How does a binder grip a helical surface where acidic side chains crowd around small hydrophobic patches? Covering a carboxylate costs it water, and the new contacts must repay that cost. This is the problem posed by the lichenan-specific phosphotransferase enzyme IIA component from Holdemania filiformis.

Target sequence: MKMNQRDQKEMLNCSLEIIMHAGNARELCMAAVKKAMSNEMDEANAKLQEARVEFTEAHQSQTKLLTENAQAVSAEKVGIIPDILMVHAQDHFNAAYIDIDFSGLIIGLYQEVNALKEEIKELKTK

Starting binder, a 114-residue nanobody: QVQLVESGGGLVQAEGSLRLSCLVSGDVFSSNIVGWYRQAPGKQREFVARINSLGSTTYADSVRGRFTISKDNSKKTLYLQMGSLQPEDTAVYYCRLLSKKTYWGQGTQVTVSS

Backbone model:
Amino acid sequence: MKMNQRDQKEMLNCSLEIIMHAGNARELCMAAVKKAMSNEMDEANAKLQEARVEFTEAHQSQTKLLTENAQAVSAEKVGIIPDILMVHAQDHFNAAYIDIDFSGLIIGLYQEVNALKEEIKELKTK
Amino acid sequence: QVQLVESGGGLVQAEGSLRLSCLVSGDVFSSNIVGWYRQAPGKQREFVARINSLGSTTYADSVRGRFTISKDNSKKTLYLQMGSLQPEDTAVYYCRLLSKKTYWGQGTQVTVSS
Repeated sequence: MKMNQRDQKEMLNCSLEIIMHAGNARELCMAAVKKAMSNEMDEANAKLQEARVEFTEAHQSQTKLLTENAQAVSAEKVGIIPDILMVHAQDHFNAAYIDIDFSGLIIGLYQEVNALKEEIKELKTK
Repeated sequence: QVQLVESGGGLVQAEGSLRLSCLVSGDVFSSNIVGWYRQAPGKQREFVARINSLGSTTYADSVRGRFTISKDNSKKTLYLQMGSLQPEDTAVYYCRLLSKKTYWGQGTQVTVSS
């Protein structure tokens, strides 16, 4: 059974939006962690917040597809049939979700490491 | 400019309680690790407690269970609730913010009499 042309075009557009915004979020997460390594925590947290904004955009596109699928299934119609591009988009979405959560934890970890380094310096010099 | 101003110190009887506050100026408070240190006369300044931007807390063994660190990001204020105070807790207590630079407050005196 085949999706109609409008639904196929919408799935393509949503997939491309997810890939773009999730990809942007992941790059911002990496940039945030790099700033935390240098103890530039204000910039690190700003970049992580930008990543969350990008992820929200990807999440809106995914929610749209899930809602339309649920409506079609509830009406006993053919739901969304994912193609390879949609599968790829979901991979980016999940990776961005994980990157955001772990980047927040890594930033916290670098705060602790940097604090311990300063405490060790105080012990050694005095 | 980043400035740290401690308050809430004073004289208290043993087993008493005090609450210290540290007001931090500037937009650096919520993103950075902040903490309390203390210095008794003739001793090195020592770590007391810290809290990071995720809210995770760490305490020196000598104060664990008696002191509680917390913060309010909207008020840019760091707190130290000190309970079960003993004469050995007598010190000047300093607030510290660690970013690219280390920022210290002026200190507030806590004196615990027996």

Every structure and binding outcome here comes from computation, not experiment. Numbering is sequential along each chain rather than by an antibody scheme. Each round mutates the incumbent, the best binder so far.

How is the bound state affected by D27->K/S56->W, where D27 in CDR1 only grazes target D42 and S56 in CDR2 only grazes target E112? It is predicted to be stabilised, and both mutations enter the incumbent. K27 still just brushes D42, but W56 rests against target L109 and E112. The indole may help by covering exposed leucine, though this round alone cannot separate the mutations.

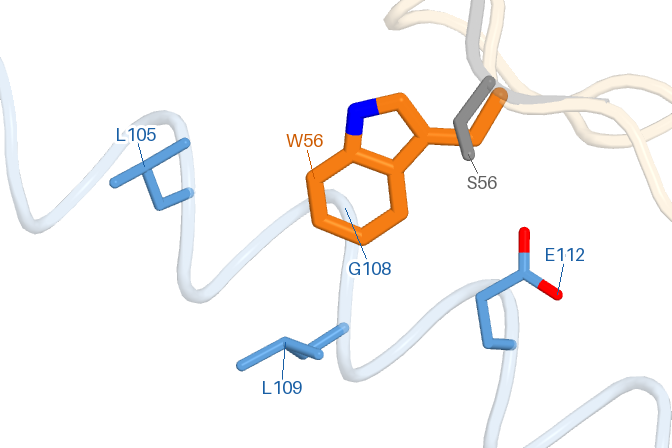
S56->W beside target L109 and E112, with the old side chain gray, the new one orange and target residues blue. Only one of the repeated predictions is pictured each time, with dashes for its possible hydrogen bonds; the description keeps to bonds found in a majority of the models.

Binder R96 in CDR3 forms a salt bridge with target E122. Does R96->W weaken or strengthen the grip? It strengthens the predicted grip and is kept. W96 lies against target A115 and E118. Binder Y37 trades its hydrogen bond to target E119 for packing against E122, and binder Q44 bonds to the target backbone at L123 and T125. The added burial and framework contacts plausibly outweigh the lost ion pair.

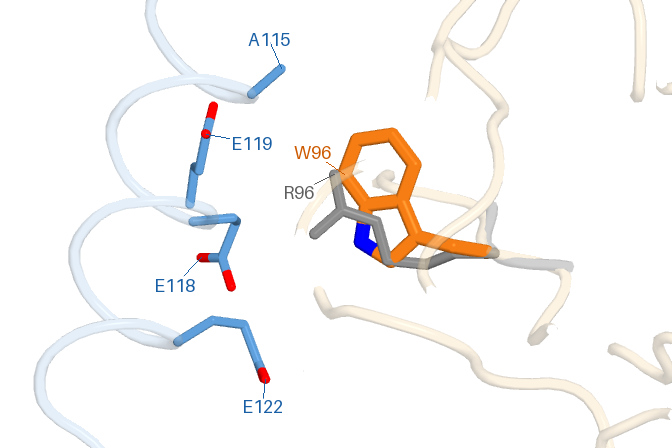
R96->W with target A115, E118, E119 and E122.

Does K27->D, reverting a lysine that hardly reaches target D42, reduce binding? No, predicted binding holds, and the incumbent keeps K27. Aspartate makes the same marginal contact. Since the charge here matters so little, W56 probably accounts for the first round's gain.

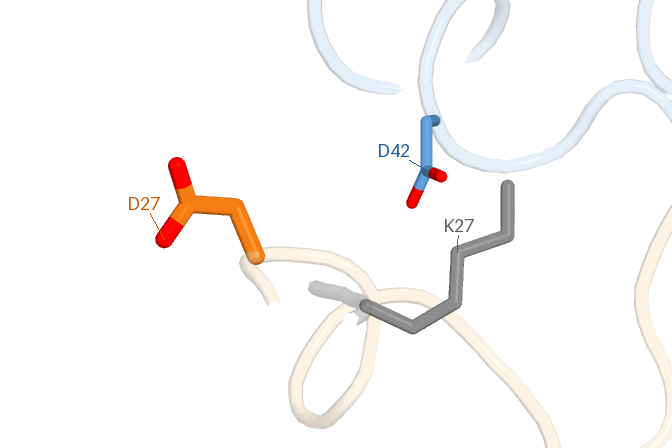
K27->D near target D42.

Binder K100 in CDR3 leans on target E40. What change in affinity follows K100->N? Predicted affinity rises, and N100 joins the incumbent. It packs against target E40 and D42 and hydrogen-bonds to E43 and the backbone of M41 and D42, although binder N32 loses its bond to D42. A short amide seems to fit the start of this target helix better than a long cation.

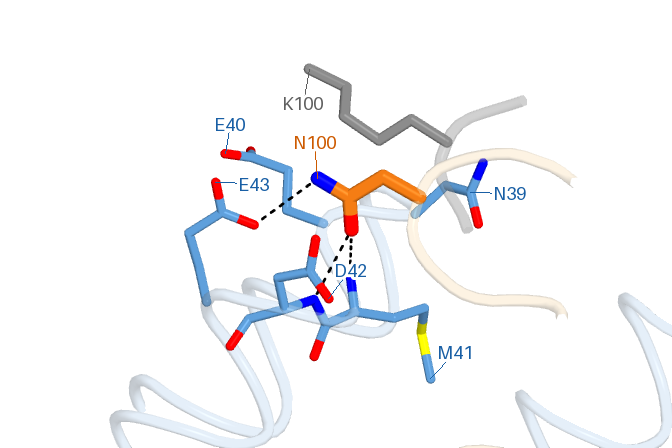
K100->N with target E40, M41, D42 and E43.

How would you characterise the impact of I33->F/L54->I, given that I33 in CDR1 touches target Q111 and L54 in CDR2 covers target L105 and G108? The modelled bound state is greatly destabilised. No reliable pose emerges, so contacts cannot explain the loss. Crowding by the phenyl ring or the branched isoleucine is possible.

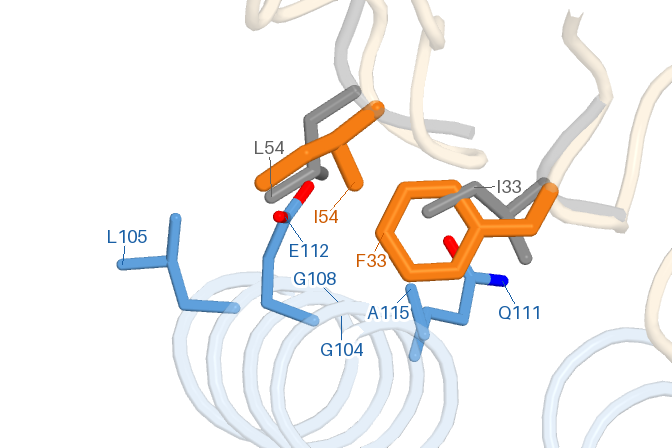
I33->F/L54->I laid onto the earlier design's pose, with target L105, G108 and Q111.

In the present incumbent, binder K27 forms a salt bridge with target D42. Does K27->Y loosen or tighten the grip? Neither, the predicted grip is essentially unchanged, and K27 stays. Tyrosine finds no lasting contact, which suggests that this salt bridge contributes little.

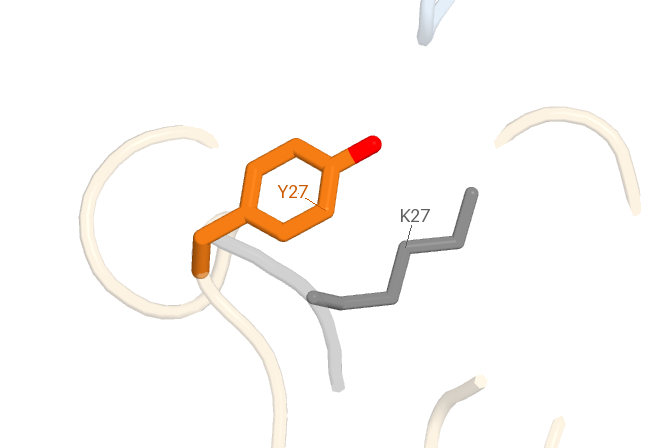
K27->Y, with the old binder laid onto the new pose and no target residue near enough to draw.

Binder I33 touches target Q111, while R50 in CDR2 pairs with target E112 and rests on A115. Does I33->H/R50->Y reduce binding? Yes, predicted binding drops sharply, leaving no trustworthy pose. Removing the countercharge to E112 is a plausible cause, but the polar ring at position 33 may share the blame.

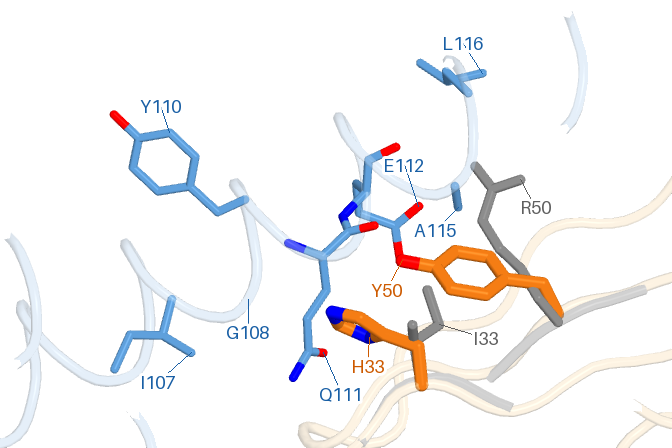
I33->H/R50->Y laid onto the earlier design's pose, with target Q111, E112 and A115.

In CDR2, binder N52 hydrogen-bonds to target E112, and binder S53 to target Q111 through both backbone and side chain. What happens to affinity with N52->S/S53->R? Predicted affinity falls. S52 scarcely reaches E112, while R53 gives up Q111 to bond with target N45 and lie against G108. The new contacts apparently fail to replace the original hydrogen bonds.

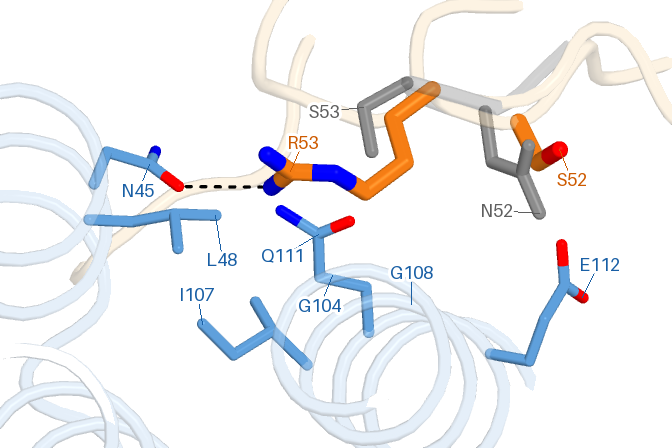
N52->S/S53->R with target N45, G108, Q111 and E112.

How does the bound state respond to R50->T/N52->H, which replaces the arginine contacting target E112 and A115 and the asparagine bonded to E112? It is predicted to be severely destabilised, and the binder cannot be placed with confidence. Changing both partners of one carboxylate may leave it poorly compensated.

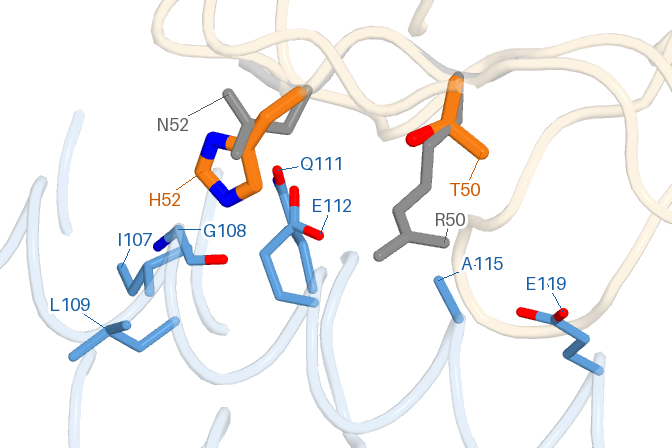
R50->T/N52->H laid onto the earlier design's pose, with target E112 and A115.

Binder N100 touches target E40 and bonds to E43 and the backbone of M41 and D42. Does N100->D weaken or strengthen the grip? It weakens the predicted grip. D100 makes only a backbone-to-backbone hydrogen bond with target N39. Aspartate has nearly the shape of asparagine, so the likely faults are its missing donor group and its negative charge among acids.

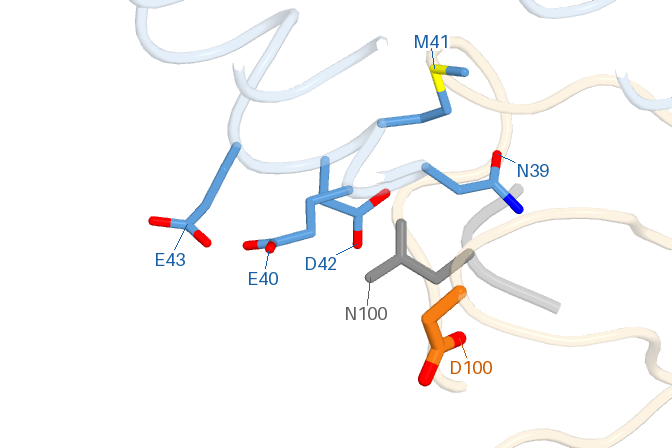
N100->D with target N39 through E43.

Does W56->V/S99->Y reduce binding, when W56 covers target L109 and S99 in CDR3 only skims target N39, M41 and D42? Yes, the predicted loss is large. V56 leaves L109 and just grazes target E112. Y99 packs and hydrogen-bonds with D42, but binder N100 loses its contacts with target E40 and M41. Both the uncovered leucine and the disturbed loop could contribute.

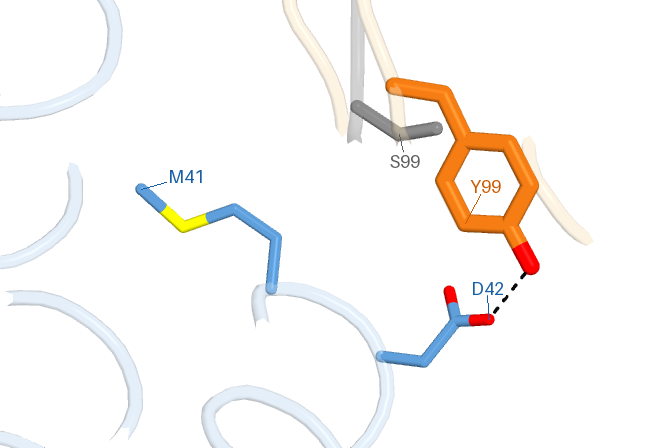
S99->Y with target M41 and D42.

How does affinity change with I33->N/S99->R, where I33 lies against target Q111 and S99 brushes target N39, M41 and D42? Predicted affinity falls steeply. N33 bonds to the Q111 backbone, and R99 gains a salt bridge to D42 and a backbone bond to N39. These attractive contacts do not explain the fall. Lost packing at binder positions 33 and 100 might.

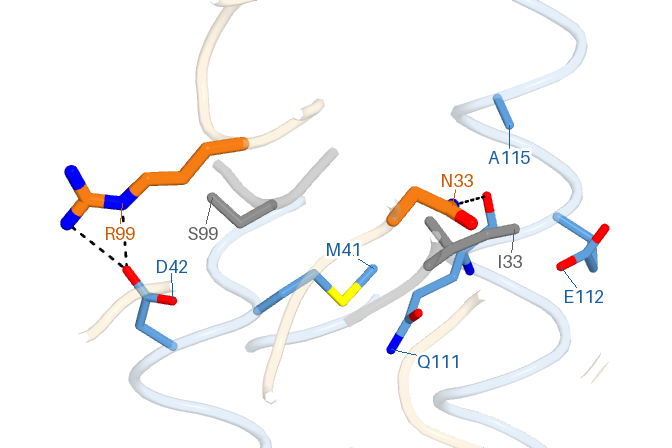
I33->N/S99->R with target D42 and Q111.

Binder S31 in CDR1 rests on target N45 and bonds through its backbone to N45 and Q111, while binder R50 engages target E112 and A115. What does S31->G/R50->Y do to the bound state? It is strongly destabilised in the model, with no dependable pose. Losing the arginine is again a suspect, though glycine could also loosen CDR1.

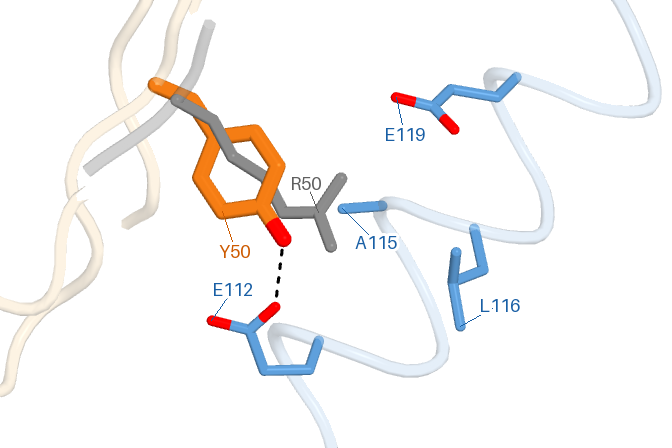
R50->Y with target E112, A115, L116 and E119.

Does L54->Q, replacing the leucine over target L105 and G108, weaken or strengthen the grip? Neither, the computed grip is about the same, and L54 stays. Glutamine packs against target G104 and L105 and bonds to the G104 backbone, perhaps making up for its lower hydrophobicity.

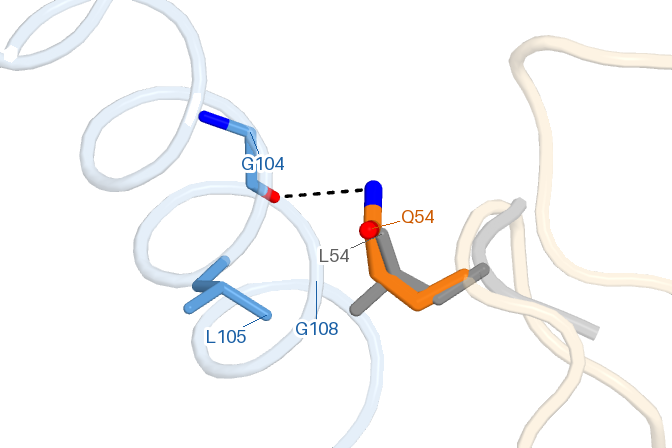
L54->Q with target G104, L105 and G108.

Binder R50 holds target E112 and A115, whereas S99 lightly touches target N39, M41 and D42. Does R50->T/S99->G reduce binding? Yes, predicted binding is far weaker, and no credible pose is found. Every variant lacking R50 shares this result, which points to the arginine, although each carries a second mutation.

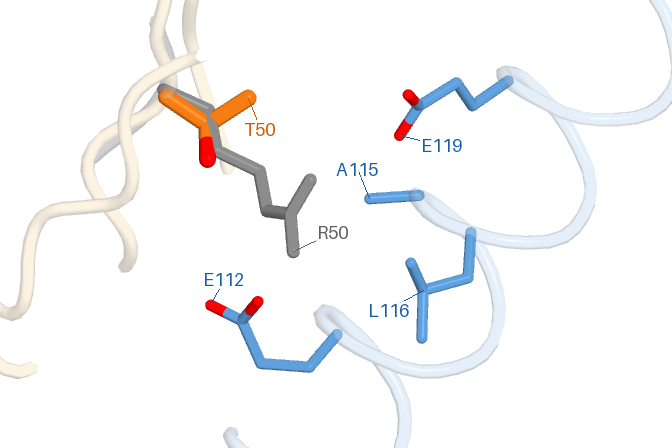
R50->T laid onto the earlier design's pose, with target E112 and A115.

What change in affinity results from S99->E alone, at that same glancing contact with target N39, M41 and D42? Predicted affinity falls. E99 makes a backbone bond to N39 but puts its negative charge near D42, and binder N100 loses its bonds to the target backbone. Repulsion probably unsettles the neighbouring asparagine.

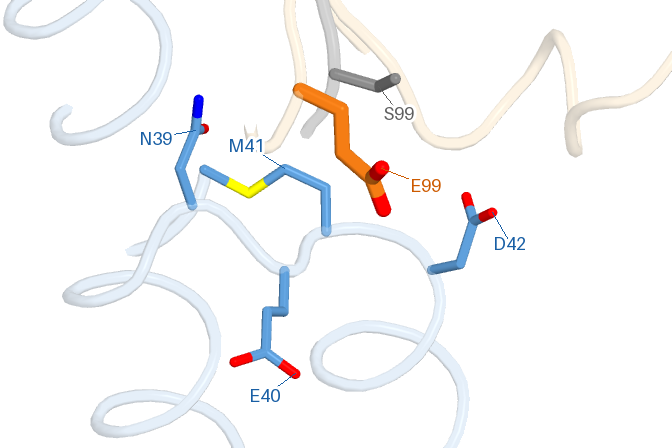
S99->E with target N39, E40, M41 and D42.

How would you describe the effect of W96->V, which removes the indole lying on target A115 and E118? The predicted bound state is destabilised. V96 makes no persistent contact, and binder L98 shifts from target N114 to E118. Hydrophobicity alone seems insufficient here without the reach of a large side chain.

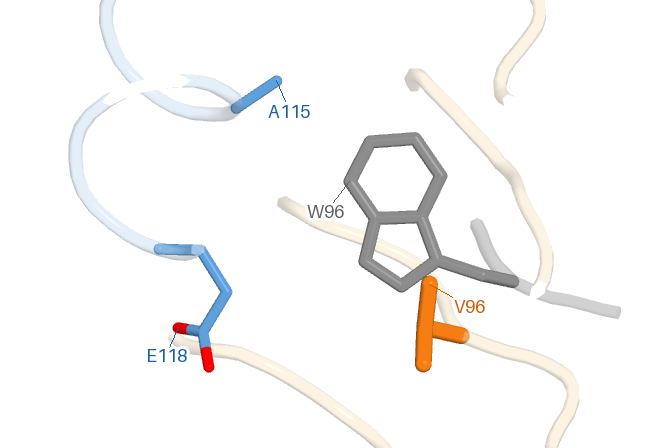
W96->V with target A115 and E118.

Does N100->L loosen or tighten the grip, given the asparagine's packing and hydrogen bonds along target E40 through E43? It loosens the predicted grip. L100 merely brushes target S38, N39 and E40. Leucine is of similar size but its side chain cannot hydrogen-bond, which supports the inference that the amide is what counts.

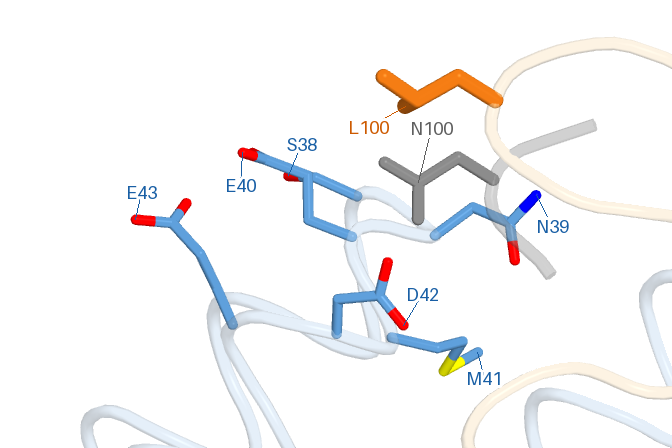
N100->L with target S38 through E43.

Binder S31 sits against target N45, with backbone bonds to N45 and Q111. Does S31->N reduce binding? No, predicted binding holds, and S31 stays. N31 keeps the same contacts, presumably because backbone hydrogen bonds survive a modest change of side chain.

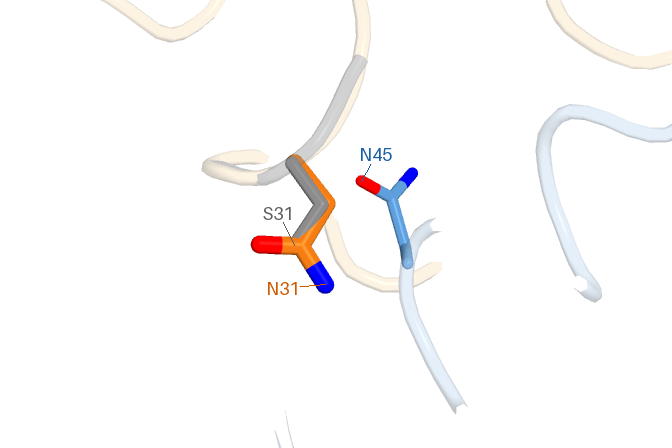
S31->N with target N45.

The best design overall carries D27->K/S56->W/R96->W/K100->N. It is predicted to bind far better than the start, with a confidently modelled interface.

Its sequence: QVQLVESGGGLVQAEGSLRLSCLVSGKVFSSNIVGWYRQAPGKQREFVARINSLGWTTYADSVRGRFTISKDNSKKTLYLQMGSLQPEDTAVYYCWLLSNKTYWGQGTQVTVSS

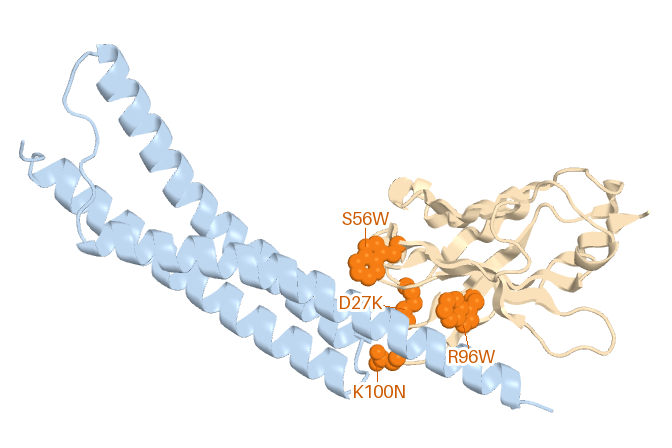
The whole final complex, with the target pale blue, the binder pale orange and side chains that differ from the start as orange spheres.

What, then, does this target want? The predictions favor large aromatic side chains at binder positions 56 and 96, the first covering target L109 and the second target A115 and E118. At binder position 100 they favor a neutral amide that bonds to target E43 and the backbone of M41 and D42, over lysine, aspartate or leucine. They also favor keeping binder R50 and N52 on target E112, and binder I33 and S53 on target Q111, although that evidence comes only from paired mutations. Binder positions 27, 31 and 54 tolerate the single substitutions tried.

The changes to avoid are acids at binder positions 99 and 100 and, less certainly, bulky replacements for S99, which accompany lost N100 contacts. Acidic as the site is, the predictions favor positive charge selectively, chiefly at binder R50, with broad packing and well-placed hydrogen bonds around it.